The target is a carboxypeptidase regulatory-like domain-containing protein from Ornithinimicrobiaceae.

Target sequence: MTARIHGIVTDADGSPVPGARVALEAGPVPLPDIALLTGEDGTFSLDVPRAGEYAVTAHGEAGSGRCTVLVPGEGSARITLVI

Starting nanobody, numbered sequentially along the chain: QVQLQESGGGSVQAGGSLKLSCAASGRTSGIDPMGWFRQAPGQDREFVATIEWNGDTYYADSVKGRFTISRDNAKNTGYLQMNSLKPEDTAVYYCAAQQFDRSDGYGDRTYWGQGTQVTVSS

The two are predicted to dock like this:
Amino acid sequence: MTARIHGIVTDADGSPVPGARVALEAGPVPLPDIALLTGEDGTFSLDVPRAGEYAVTAHGEAGSGRCTVLVPGEGSARITLVI
Amino acid sequence: QVQLQESGGGSVQAGGSLKLSCAASGRTSGIDPMGWFRQAPGQDREFVATIEWNGDTYYADSVKGRFTISRDNAKNTGYLQMNSLKPEDTAVYYCAAQQFDRSDGYGDRTYWGQGTQVTVSS
Repeated sequence: MTARIHGIVTDADGSPVPGARVALEAGPVPLPDIALLTGEDGTFSLDVPRAGEYAVTAHGEAGSGRCTVLVPGEGSARITLVI
Repeated sequence: QVQLQESGGGSVQAGGSLKLSCAASGRTSGIDPMGWFRQAPGQDREFVATIEWNGDTYYADSVKGRFTISRDNAKNTGYLQMNSLKPEDTAVYYCAAQQFDRSDGYGDRTYWGQGTQVTVSS
């Protein structure tokens, strides 16, 4: 019914960034305000309402980053954001 | 950076078939997934299909059973076989690919082709 985005936030050196704020910025339909923090390993998961392209942002102490991701219908997408 | 070039669009009558191709060039390592989206005039861009490097495929409900996505990883080319076309399939079809390169300090990014027109007449 819903799709999922799995991801990790890293710094420029590839080190995971725990506690980064990850948010859905845009998608194929209007979205509620959704934000969460990365775990100790820098990972996060977001449920999204359908397949399509989504824009995801991450913000931490060292900076911010943005990526776009292709989400399949009944599967999950995996991304890395770099801040 | 990867560049994507679509081909294979055109006009057909309802019930016909077309096969779209998407050739990736430039920096082509790490492309996963590849996909197709479409946009009809006055509408939002709509997901059509994706294919992962390992061959797993996903389709929009509106095209399941009629469209088949495939890829040739050695040629860095994706394909969309469109059968049993309907007037509602009329749109510009865009190839998309997701790519990551940690060495550049950027995360995953989606790249888009310029689009190819598909027109299905009733």

All structures and binding effects here come from computer prediction, not from laboratory experiments.

## Position 96

Ala96, in the binder's CDR3, rests against target Leu70. Is there any predicted binding penalty from p.Ala96Leu? Yes, there is a penalty, and the variant cannot be placed confidently on the target. Leucine may be too bulky for the space alanine fills.

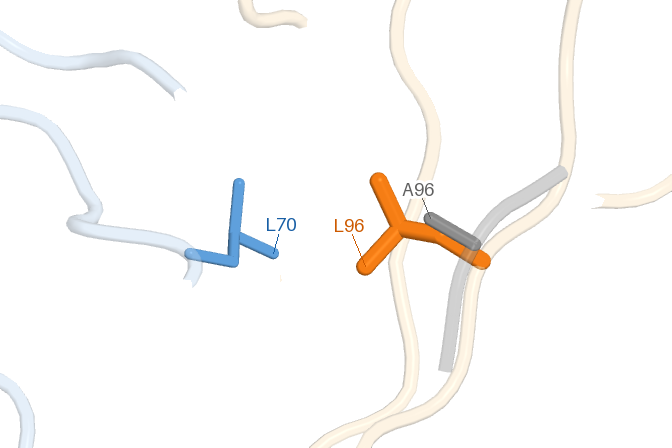
The p.Ala96Leu mutation beside target Leu70, with the old side chain gray, the new one orange and the target blue. Throughout, dashed lines are the polar contacts of just the one model drawn; the text goes by what most predictions agree on, which may be fewer bonds.

## Positions 33, 58 and 108

The binder's Pro33 (CDR1) touches target Leu70, and Tyr58 (CDR2) touches target Pro72 and Gly75. Asp108 (CDR3) lies against target Ile79 and hydrogen-bonds to Thr80's backbone. Do p.Pro33Val, p.Tyr58Leu and p.Asp108Ser improve predicted binding, or are they a liability? Together they are a liability. No reliable pose emerges, and the blame cannot be divided.

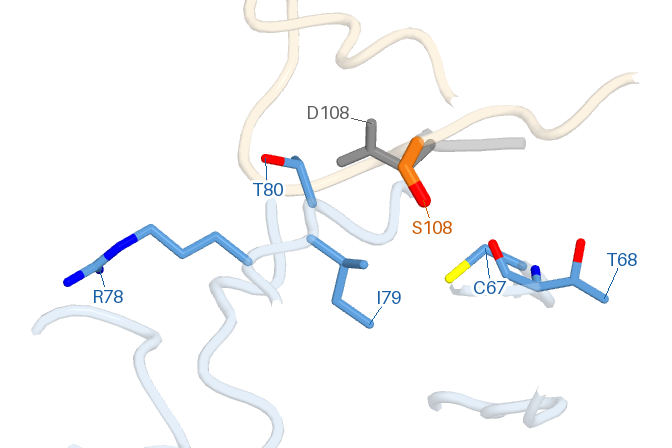
The p.Asp108Ser mutation near target Ile79 and Thr80, overlaid on the earlier pose.

## Positions 102, 107 and 110

In CDR3, Arg102 hydrogen-bonds to target Thr10, Gly107 grazes target residues 80–82, and Thr110 bonds to target Thr68 while touching Leu70. Do p.Arg102Lys, p.Gly107Ser and p.Thr110Ser undermine the working design? Yes, predicted binding falls and the pose becomes uncertain. Losing threonine's methyl group could cost packing, though the mutation is not isolated.

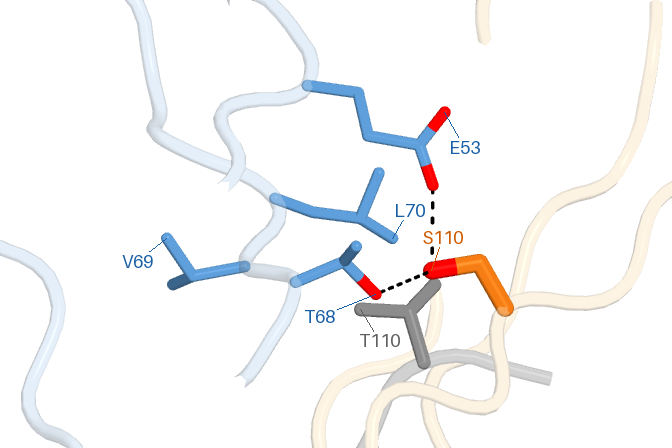
The p.Thr110Ser mutation beside target Thr68 and Leu70.

## Positions 98, 107 and 108

CDR3's Gln98 touches target Val69 and hydrogen-bonds to the backbone of Leu70 and Arg78, while Gly107 and Asp108 sit by target Thr80. How do p.Gln98Tyr, p.Gly107Arg and p.Asp108Asn affect predicted affinity? It decreases, with no dependable pose. Two much larger side chains may crowd the target's strands.

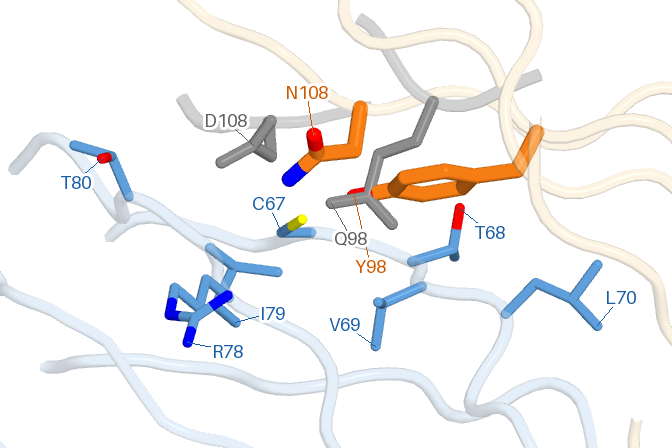
The p.Gln98Tyr and p.Asp108Asn mutations near target Val69, Arg78 and Thr80.

## Position 108

Asp108 grips target Thr80's backbone through both its main chain and its side chain. True or false: would p.Asp108Glu outperform the working design? False, it is predicted to underperform, and its placement is unclear. The charge is unchanged, so side-chain length probably matters.

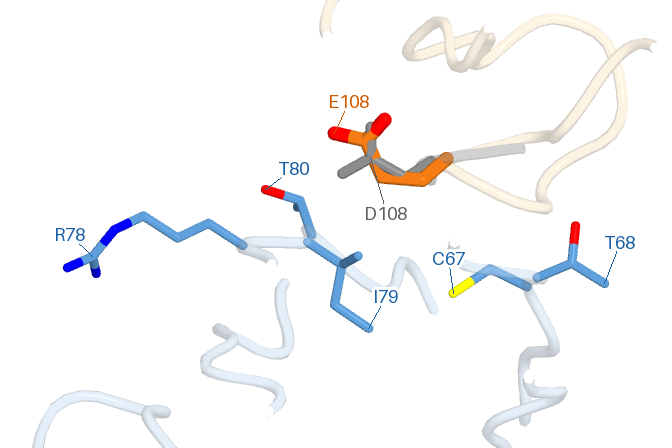
The p.Asp108Glu mutation beside target Ile79 and Thr80.

## Positions 58, 102 and 106

Tyr58 contacts target Pro72 and Gly75, Arg102 bonds to target Thr10, and CDR3's Tyr106 brushes target Val82. Any predicted penalty from p.Tyr58Leu, p.Arg102Ser and p.Tyr106His? None; they are a bonus, and all three enter the working design.

Leu58 keeps Pro72, while Ser102 has no lasting contact. His106 touches target Gly65, hydrogen-bonds to Arg66's backbone and pairs backbones with Val82. The binder's Phe37, Phe47 and Thr50 gain contacts with target Ala51, Gly73 and Pro72, respectively, while Pro33's packing and one Thr110 hydrogen bond are lost. Better anchoring of CDR3 may help, but no single mutation can take the credit.

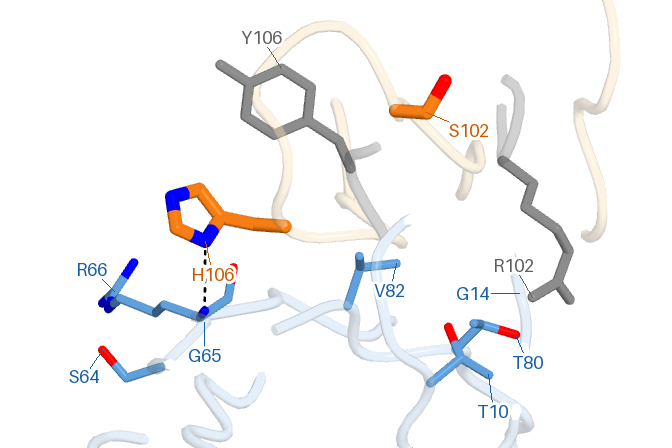
The p.Tyr106His and p.Arg102Ser mutations with target Thr10, Gly65, Arg66 and Val82.

## Positions 98, 105 and 110

Gln98 bonds to target Leu70 and Arg78, and CDR3's Gly105 skims target Val82. Thr110 now sits against target Glu53, Thr68 and Leu70. Are p.Gln98Glu, p.Gly105Tyr and p.Thr110Ser an improvement or a liability? They are a large predicted liability, leaving no trustworthy pose. One possible cause is that glutamate lacks glutamine's hydrogen-bond donor.

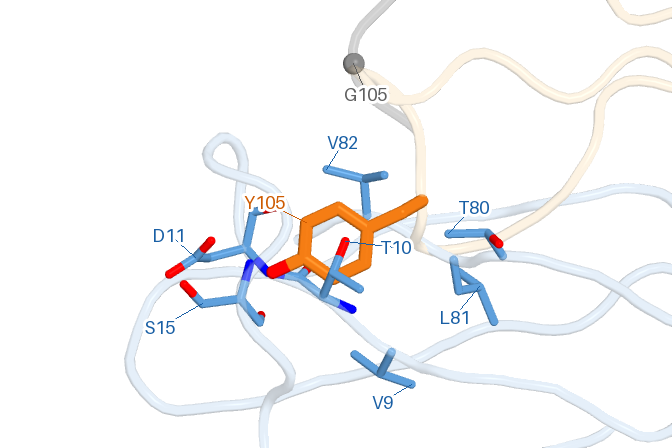
The p.Gly105Tyr mutation near target Leu81 and Val82, overlaid on the earlier pose.

## Position 108 again

Asp108 now pairs backbones with both target Thr68 and Thr80. Does p.Asp108Ser alone undermine the working design? Yes, predicted binding drops sharply, and the pose is unresolved. Serine may be too short to reproduce aspartate's side-chain bond to Thr80.

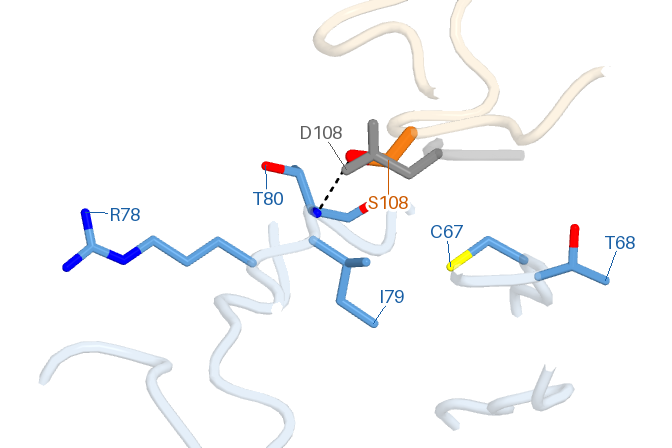
The p.Asp108Ser mutation near target Thr68 and Thr80.

## Position 110

Thr110 nestles among target Glu53, Thr68 and Leu70, bonding to the last two. What does p.Thr110His do to predicted affinity? It decreases greatly, and no convincing complex forms. A ring is probably too large here.

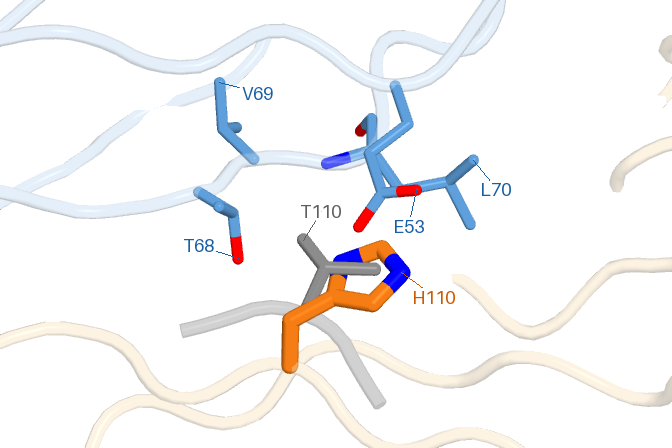
The p.Thr110His mutation among target Glu53, Thr68 and Leu70.

## Positions 50, 96 and 105

CDR2's Thr50 touches target Pro72, Ala96 touches target Leu70, and Gly105 lies near target Val82. True or false: would p.Thr50Asp, p.Ala96Thr and p.Gly105Asn beat the working design? False, they are predicted to fall far behind, with no settled pose. Added polarity against proline and leucine might contribute.

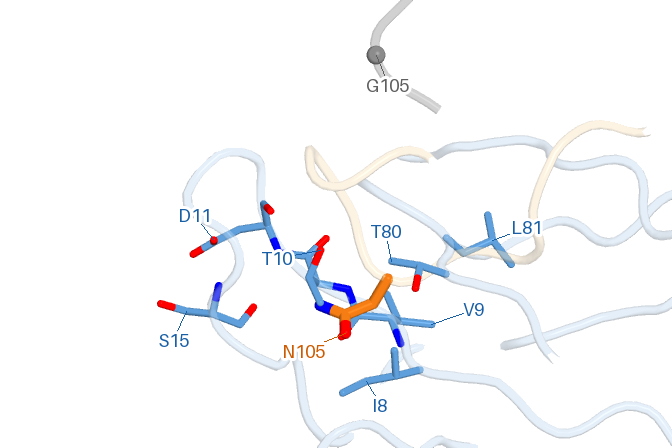
The p.Gly105Asn mutation near target Thr80 and Leu81, overlaid on the earlier pose.

## Position 98

Gln98 links two target strands through the backbone of Leu70 and Arg78. Any predicted penalty from p.Gln98Asp? Yes, a large one, and the pose is in doubt. Aspartate is shorter and cannot donate hydrogen bonds, so it likely breaks that link.

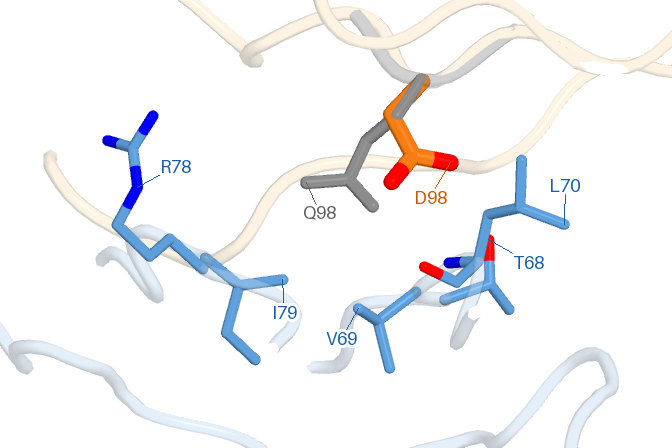
The p.Gln98Asp mutation near target Leu70 and Arg78, overlaid on the earlier pose.

## Leucine at 108

Besides its hydrogen bonds, Asp108 leans on the target's hydrophobic Ile79. Does p.Asp108Leu improve binding, or is it a liability? It is a severe predicted liability, with no reliable placement. Leucine's side chain cannot hydrogen-bond, which suggests the position needs a precisely placed polar group.

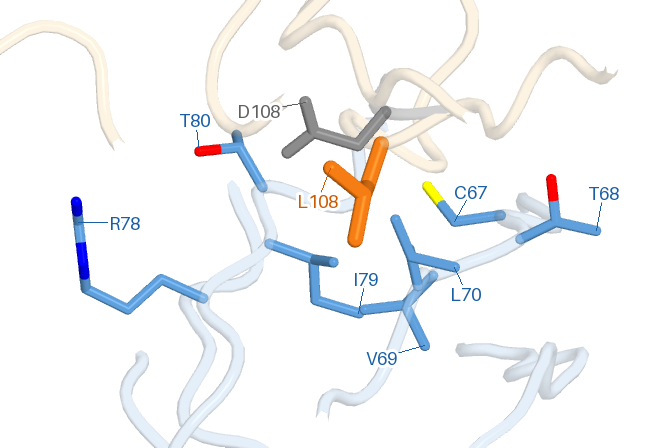
The p.Asp108Leu mutation beside target Ile79 and Thr80, overlaid on the earlier pose.

## Isoleucine at 110

Thr110 both packs against and bonds to target Thr68 and Leu70. Does p.Thr110Ile undermine that fit? Yes, predicted binding weakens, though less than with histidine, and the pose is uncertain. Isoleucine keeps threonine's branching but may be too long.

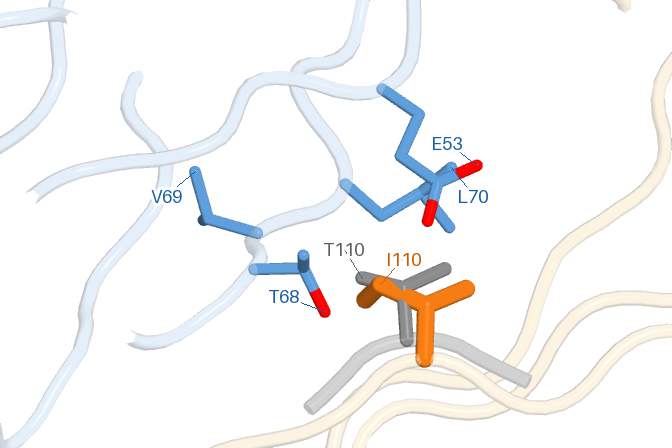
The p.Thr110Ile mutation beside target Thr68 and Leu70.

## Valine at 110

Thr110's hydroxyl bonds to the backbone of target Thr68 and Leu70. How does p.Thr110Val affect predicted affinity? It increases greatly, and the mutation joins the working design.

Val110 packs against target Glu53, Thr68, Leu70 and now Val69, and retains a main-chain hydrogen bond to Thr68. Valine matches threonine's shape with a methyl replacing the hydroxyl. The site therefore seems to favor a nonpolar group of just this size over the hydroxyl's bonds.

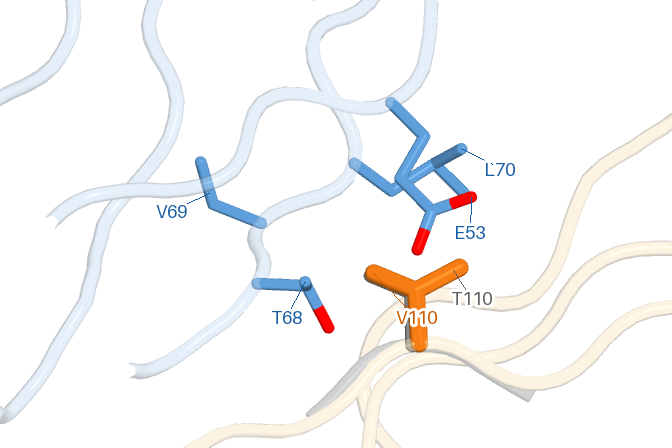
The p.Thr110Val mutation among target Glu53, Thr68, Val69 and Leu70.

## Position 105

Gly105 makes only glancing contact with target Val82. True or false: would p.Gly105Asn alone outperform the working design? False, it is predicted to underperform. Asn105 likewise just grazes Val82, so contacts do not explain the loss; the loop may need glycine's flexibility.

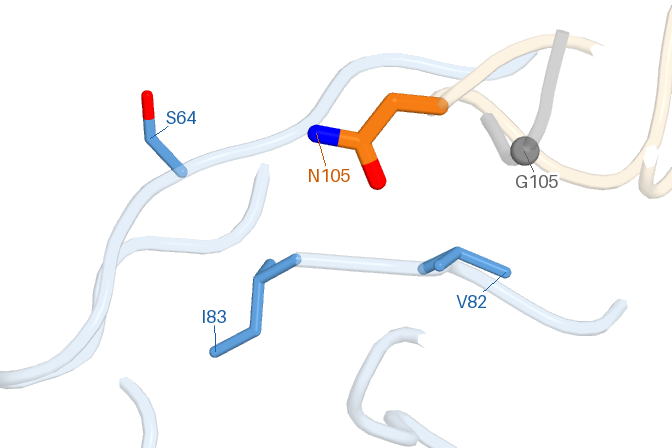
The p.Gly105Asn mutation near target Ser64, Val82 and Ile83.

## Positions 33, 58 and 108 again

Pro33 now only brushes target Leu70, Leu58 rests on target Pro72, and Asp108 bonds to target Thr68 and Thr80. Any predicted penalty from p.Pro33Val, p.Leu58Met and p.Asp108Val? Yes, a heavy one, with no credible pose. Given the single mutations at 108, losing aspartate is the likeliest cause.

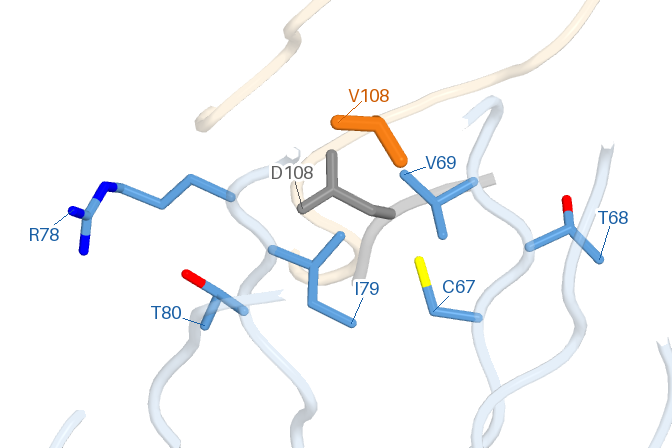
The p.Asp108Val mutation near target Thr68, Ile79 and Thr80.

## What this target wants

The best design carries p.Tyr58Leu, p.Arg102Ser, p.Tyr106His and p.Thr110Val. It is predicted to bind far better than the starting nanobody, with a confidently modelled interface.

Final sequence: QVQLQESGGGSVQAGGSLKLSCAASGRTSGIDPMGWFRQAPGQDREFVATIEWNGDTLYADSVKGRFTISRDNAKNTGYLQMNSLKPEDTAVYYCAAQQFDSSDGHGDRVYWGQGTQVTVSS

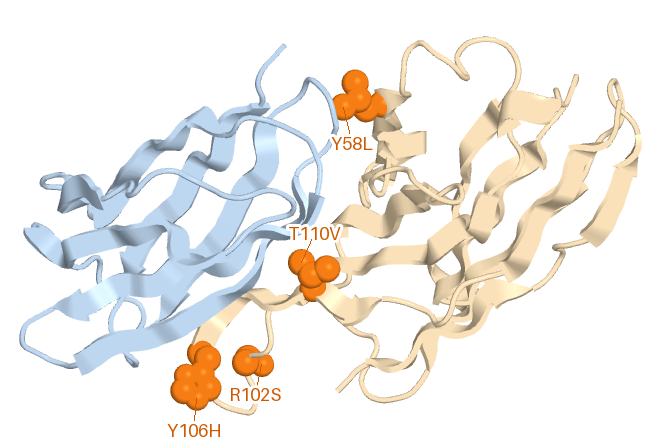
The final complex, with the target pale blue, the binder pale orange and the mutated side chains as orange spheres.

The predictions favor a CDR3 that hydrogen-bonds along the target's strands. That means glutamine at 98 for target Leu70 and Arg78, and aspartate at 108 for target Thr68 and Thr80. His106, never tested alone, adds backbone pairing with target Val82.

They also favor close nonpolar packing around target Leu70, from compact Ala96 and Val110 alongside framework Phe37 and Trp112. The binder's Phe47, Thr50 and Leu58 cover target Pro72, Phe100 covers target Thr80 and Val82, and Asp44 forms a salt bridge with target Arg50.

The predictions argue against extra bulk at 96 or 110, an acid at 98, and replacing Gly105 or Asp108, where even glutamate lowers expected binding.